Designing a minibinder for a Clostridium ATP-cone protein

The target is an ATP-cone domain-containing protein from Clostridium.

Target sequence: MKVIKRDGRIEEFVIDKVRTSLARTSDEAKNPLTDGDLKVIEERIMRDLMALKKDKIESRQIRDVILEKLNYCGFSGIARKYESRK

Starting binder: SMSKRAKKKIKELVFLSEDGEGKIDEEKLKSIENMSSEEALEKFYERLKFLYGDDFEALKKSMKERAKRFGFSEEDIKEMLKFFEKKFKEQQ

Structure prediction before any mutation:
Amino acid sequence: MKVIKRDGRIEEFVIDKVRTSLARTSDEAKNPLTDGDLKVIEERIMRDLMALKKDKIESRQIRDVILEKLNYCGFSGIARKYESRK
Amino acid sequence: SMSKRAKKKIKELVFLSEDGEGKIDEEKLKSIENMSSEEALEKFYERLKFLYGDDFEALKKSMKERAKRFGFSEEDIKEMLKFFEKKFKEQQ
């Protein structure tokens, strides 16, 4: 699975980068995600992304899935913080 | 039973967890302020139950980690575990 960046570059999708970004964002929001939280959220994100059945996914679409799963799992404050980042 | 300090802390935990930045709208603030400590503890449980489902061991591990980070004593964590165990059994 590959990511189409905003500038048009194509990179490999790496879920570990998402995990790192979520952990950092949660610390900044003063609501640290536990290891279990991160695992559950990552699994939900990956499942939704794989369900799209696309070889290449726009970074904006990946961001939208991440925000949706954070809100669904009850981490709306973390979702707001994540949304405010570039 | 939980200490008086822990009863206040559980409401603070729910408050901060809802917003993530310590900012919360006026309606939600009023709801949390009117909440009993038992209601706050139940809300904390229900959030983790939603996330972890029937994996109670993972649920307990996450609860302990969050409570430690938030500054609950080991004794208060034991009381919270008793409440969580009761709630989980009632739902089986």

Every structure and binding outcome described here is predicted by computer rather than measured.

Problem: How does the starting binder respond to E18P, L51H, E65L and R69E?

Solution: Computed binding goes down sharply, and the mutant has no reliable pose. In the starting binder, L51 on helix 3 nestles against target D37, V40, C73 and F75, a mostly nonpolar patch that may suit histidine poorly. The other swaps also alter contact residues, so the cause is uncertain.

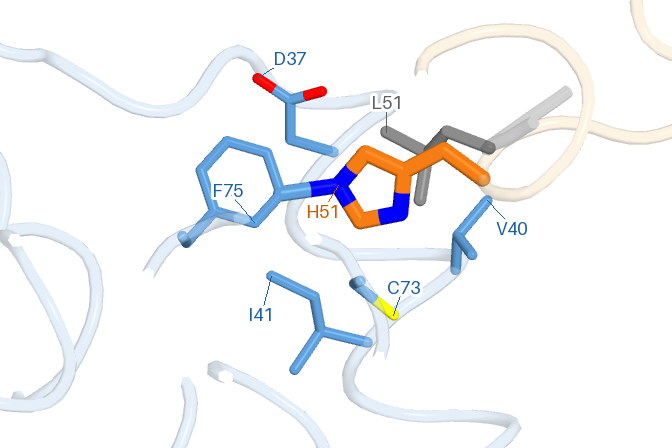
L51H beside target D37, V40, C73 and F75, with the old side chain gray, the new one orange and target residues blue. In every panel, a dashed line is a polar contact in that particular model; a bond that most other predictions lack is treated as absent in the text.

Problem: What do E18R, G20A and Y52F do to the starting binder?

Solution: The mutant is a far poorer predicted binder, with no settled placement. Y52 on helix 3 hydrogen-bonds to target T34 and D37, and phenylalanine lacks its hydroxyl. E18R also reverses a charge near target R80. Either could contribute.

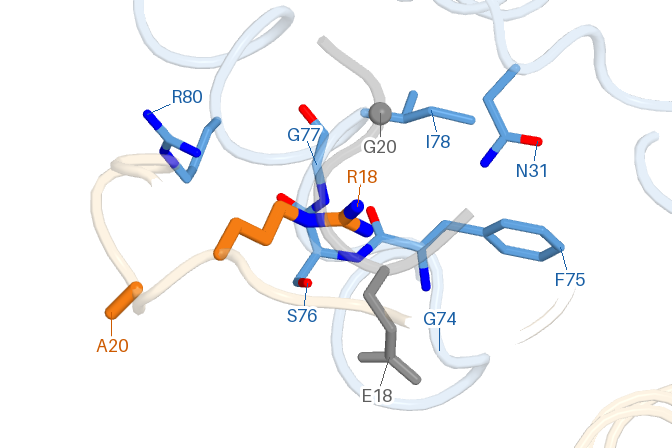
E18R and G20A near target S76, G77 and R80.

Problem: How does the starting binder fare with S17K, D19H, E21R and E65N?

Solution: It greatly underperforms in silico and cannot be placed with confidence. The binder's loop residues D19 and E21 originally form salt bridges with target R80 and K81. Replacing both acids and adding positive charge plausibly repels this basic patch.

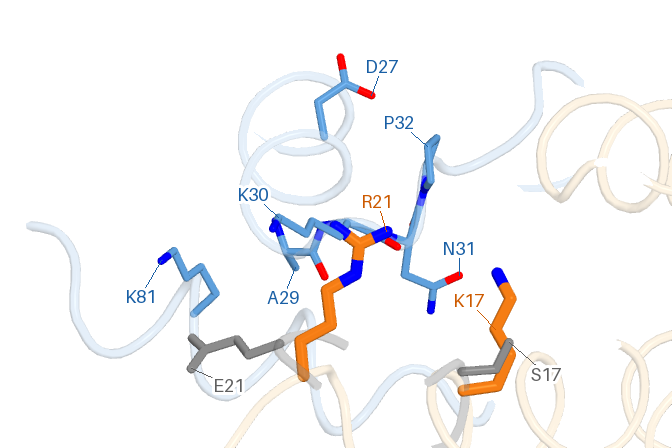
E21R and S17K near target K30, N31 and K81.

Problem: What follows from S17R, E18D, L51A and Y52R in the starting binder?

Solution: These swaps are predicted to weaken binding severely, leaving no dependable pose. Binder L51 and Y52 both lean on target V40. Shrinking the leucine and trading the ring for a flexible, charged chain probably undermines that packing.

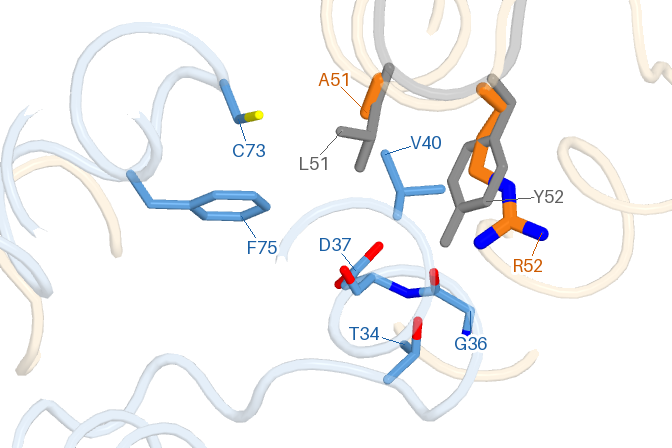
Y52R and L51A beside target D37, V40 and C73.

Problem: What happens when the starting binder takes D19S, R66H and F70A?

Solution: Computed binding goes up, and this mutant becomes the current lead. On helix 4, H66 trades arginine's salt bridge with target D37 for a hydrogen bond, and also rests against target T34. S19 gives up the salt bridge to target R80, while the backbones of binder S17 and E18 gain hydrogen bonds to target G77 and R80. Binder position 70 has no lasting contact either way. A closer fit may outweigh the lost charge pairs, but no swap can be credited alone.

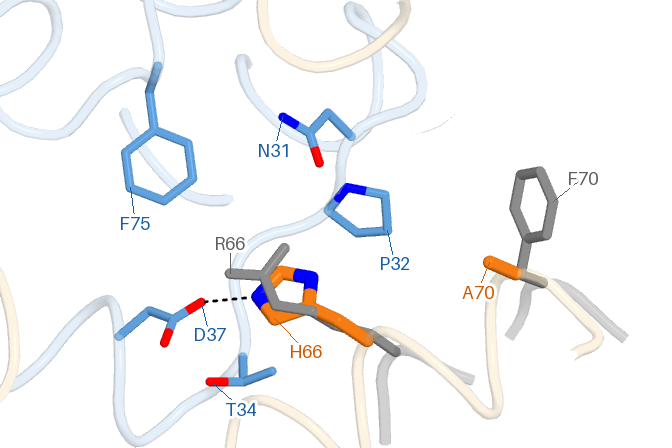
R66H and F70A near target P32, T34 and D37.

Problem: How do L16Y, S17P, E18L and L51E affect the current lead?

Solution: Computed binding drops steeply, and no trustworthy pose emerges. Glutamate at binder position 51 would bring a negative charge against target V40, I41 and the acidic D37. Proline at binder position 17 lacks a backbone NH, which could disturb the pairing with target G77.

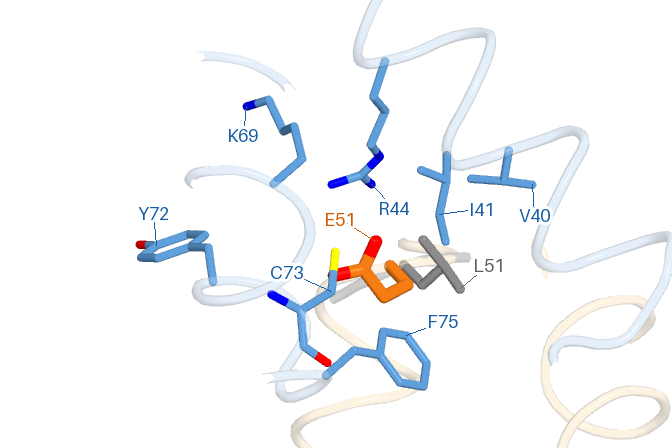
L51E among target V40, I41, R44 and C73.

Problem: What comes of G20P, E21D and F50A in the current lead?

Solution: The mutant is a better predicted binder and takes over as the current lead. Where glycine only grazed the target, binder P20 lies against target G77 and R80, and may also stiffen its loop. D21, like the glutamate before it, only brushes target K81. On helix 3, A50 loses the ring's packing on target Y72 and C73 but keeps a backbone hydrogen bond to target R44.

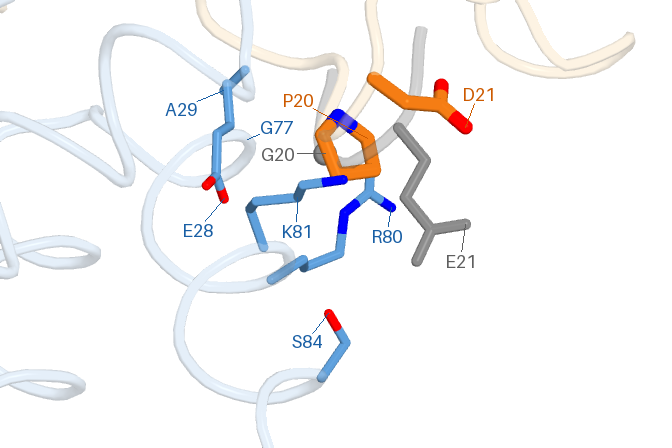
G20P and E21D near target G77, R80 and K81.

Problem: How does the current lead respond to P20E, I32F and A50F?

Solution: Computed binding is essentially unchanged, so the swaps are not kept. Binder F50 regains target Y72 and C73, while E20 leaves target G77 and R80 for K81. Binder position 32 stays clear of the target. Gains and losses may cancel, or these positions may simply be tolerant.

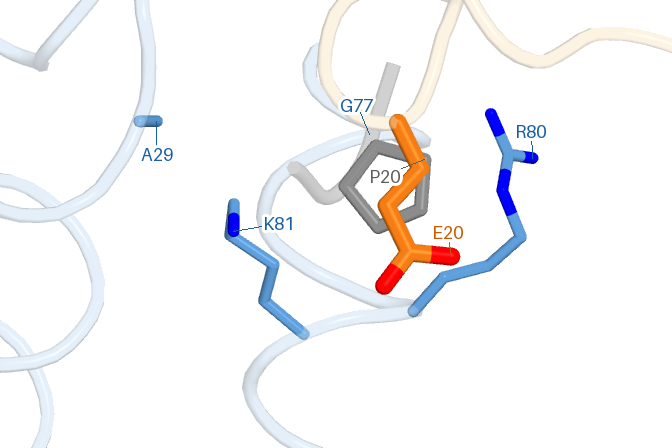
P20E near target G77, R80 and K81.

Problem: What is the effect of E18D, L51I and Y52F on the current lead?

Solution: The result is a much poorer predicted binder whose position is uncertain. The swaps look conservative, but isoleucine branches closer to the backbone than leucine and may fit differently against target V40, I41 and C73. Phenylalanine also cannot make tyrosine's side-chain hydrogen bond to target D37.

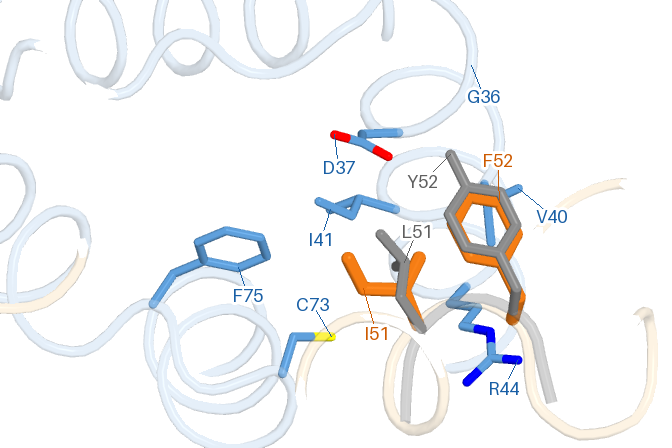
L51I and Y52F beside target D37, V40, I41 and C73.

Problem: What do S17A, S37A, A58G and F72V do to the current lead?

Solution: They are predicted to strengthen binding, and all carry forward. On helix 1, A17 loses serine's hydrogen bond to target N31, but its backbone now pairs with target S76 as well as G77. Binder G22 gains a backbone hydrogen bond to target A29. The other swapped residues make no sustained target contact, so any contribution from them is presumably indirect.

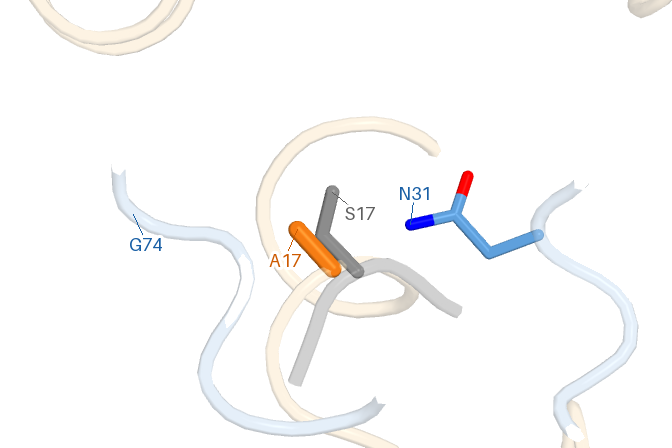
S17A near target N31 and G74.

Problem: How does the current lead fare with E18L, R47M and L51K?

Solution: It underperforms badly in silico, without a credible pose. Binder R47 on helix 3 had rested on target G74 and F75. Lysine at binder position 51 would put a charge into leucine's largely nonpolar seat, close to target R44, a likely but unproven cause.

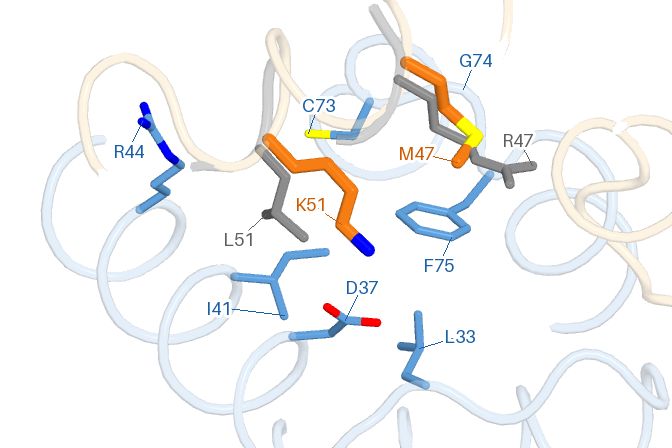
L51K and R47M near target I41, R44, G74 and F75.

Problem: What follows from E18Q, S19M and R47H in the current lead?

Solution: Computed binding goes down, so the current lead stays. Binder H47 still touches target G74 but no longer F75. Q18 keeps the backbone hydrogen bond to target R80, though without a negative charge, and M19 skims the target just as serine does. Lost reach or charge may be responsible, despite a new salt bridge from binder D21 to target K81.

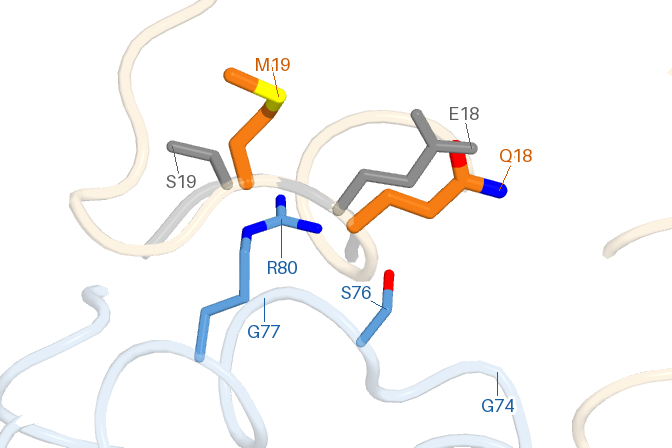
E18Q and S19M near target S76, G77 and R80.

Problem: How do A17S, P20K, D21E and Y52F affect the current lead?

Solution: Predicted binding weakens greatly, and no firm pose remains. Binder P20 had sat against target R80 and K81, where lysine would face like charges. Y52F again removes the hydroxyl beside target D37, though its effect cannot be separated from the others.

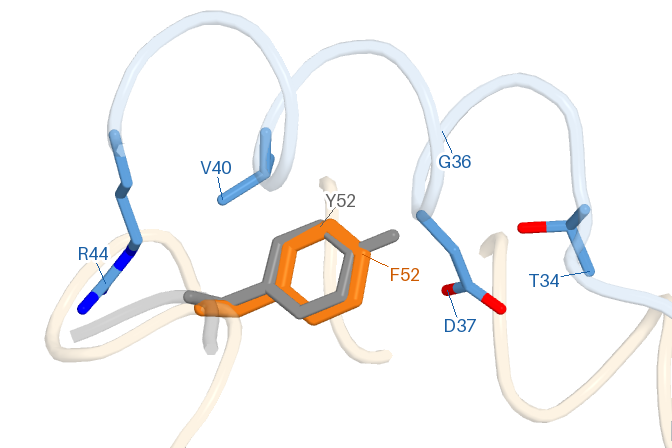
Y52F beside target G36, D37 and V40.

Problem: What happens when the current lead takes I24L alone?

Solution: The mutant outperforms it in silico and replaces it. Neither side chain at this binder loop position holds a contact with the target, though binder R47 shifts its packing from target F75 to C73. The contacts do not clearly explain the gain, which may come from packing within the binder.

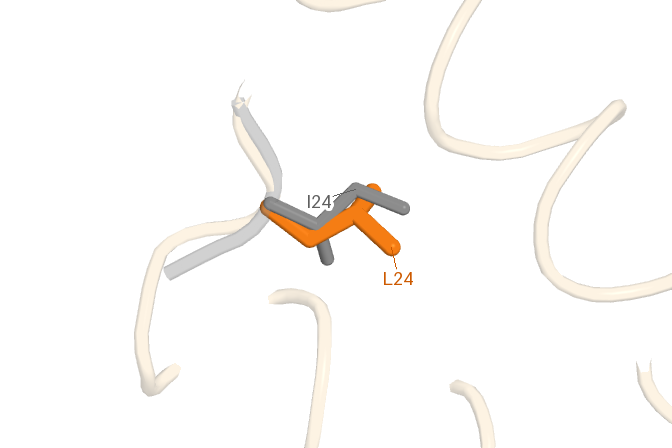
I24L, with no target residue near enough to be drawn.

Problem: What comes of R47S, L51E, Y52S and R69V in the current lead?

Solution: Computed binding falls a long way, and the complex is no longer confidently modelled. The serines offer little to replace the packing of binder R47 and Y52, and L51E again charges a nonpolar contact. On helix 4, valine cannot supply R69's hydrogen bond to the backbone of target P32.

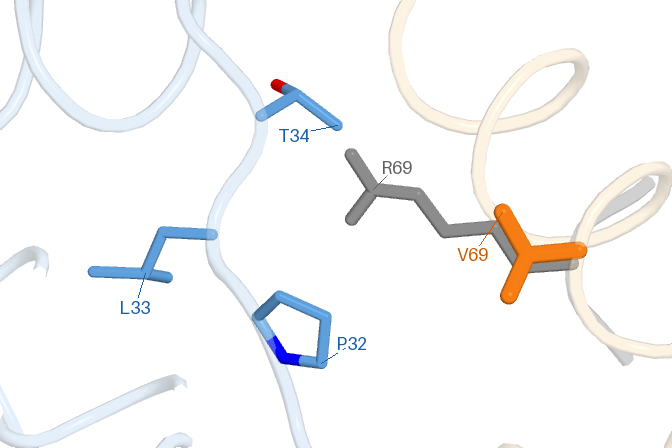
R69V near target P32, L33 and T34.

Problem: How does the current lead respond to Y52E alone?

Solution: This swap is predicted to weaken binding drastically, with no reliable pose, which ties the loss to binder position 52. Tyrosine lies over target G36 and V40 and hydrogen-bonds to D37. Glutamate removes the ring and probably repels that aspartate.

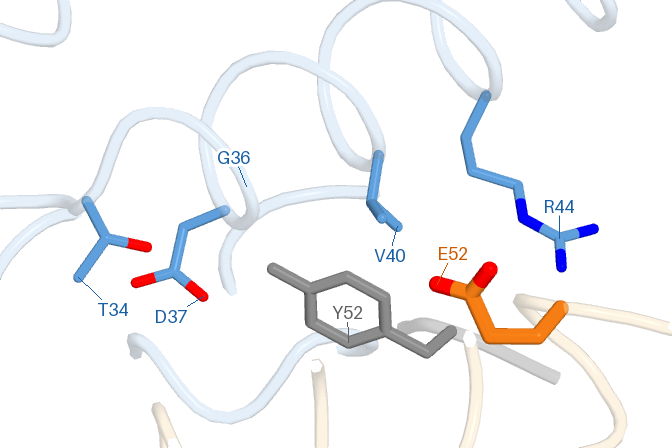
Y52E beside target G36, D37 and V40.

Problem: What do E18R, K28L, Y52K and R69L do to the current lead?

Solution: They give a far poorer predicted binder with no convincing placement. K28L on helix 2 removes a like charge near target R80, but E18R introduces another. Binder K52 might in principle pair with target D37, yet it lacks the ring, and L69 cannot make arginine's hydrogen bond to target P32.

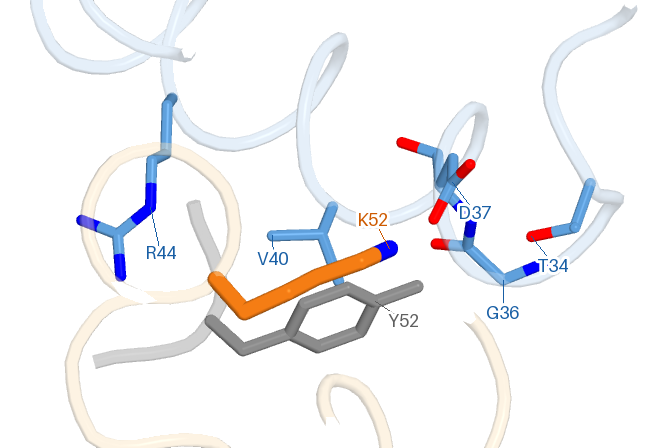
Y52K beside target G36, D37 and V40.

Problem: How does the current lead fare with S19N, D21E and R69H?

Solution: Computed binding goes down markedly, and the swaps are dropped. Binder H69 only grazes target P32, where arginine both packs and hydrogen-bonds to the backbone. N19 drifts out of contact, and binder G22 loses its bond to target A29. E21 gains a salt bridge to target K81, apparently too little to compensate.

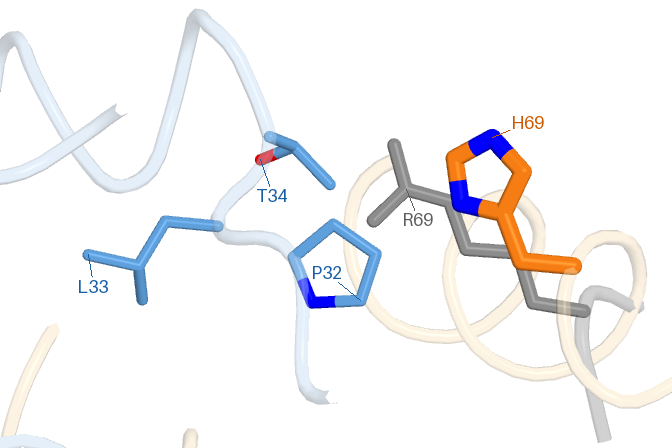
R69H near target P32, L33 and T34.

The best design is the current lead as it stands after I24L. It also carries S17A, D19S, G20P, E21D, S37A, F50A, A58G, R66H, F70A and F72V, and is a far better predicted binder than the start, with a confidently modelled interface.

Final binder: SMSKRAKKKIKELVFLAESPDGKLDEEKLKSIENMSAEEALEKFYERLKALYGDDFEGLKKSMKEHAKRAGVSEEDIKEMLKFFEKKFKEQQ

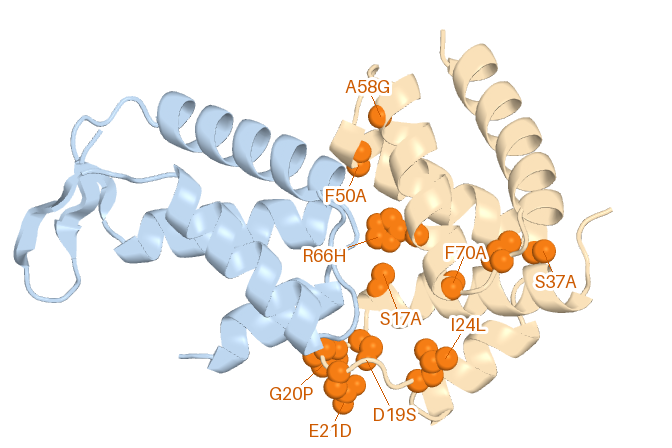
The final complex, with the target pale blue, the binder pale orange and side chains that differ from the start as orange spheres.

The predictions favor a core of leucine at binder position 51, against target D37, V40, I41 and C73, and tyrosine at 52, covering target G36 and V40 and hydrogen-bonding to D37. Every mutant altering either does far worse in silico, though only Y52E is tested alone. Nearby, they favor the long R47 against target C73 and G74, while binder position 50 accepts alanine or phenylalanine.

On helix 4, they favor H66 against target T34 and D37, and arginine at 69 to reach the backbone of target P32. Around the end of helix 1, they favor backbone hydrogen bonds from binder A17, E18 and G22 to target S76, G77, R80 and A29, with P20 resting on target R80 and leucine at 24 away from the interface. Binder position 18 fares best as glutamate, although its swaps always come with others.

The models argue against charge at binder positions 51 and 52, losing the tyrosine's ring or hydroxyl, shortening R47 or R69, and adding positive charge opposite target R80 and K81. An extra salt bridge there does not by itself ensure better predicted binding.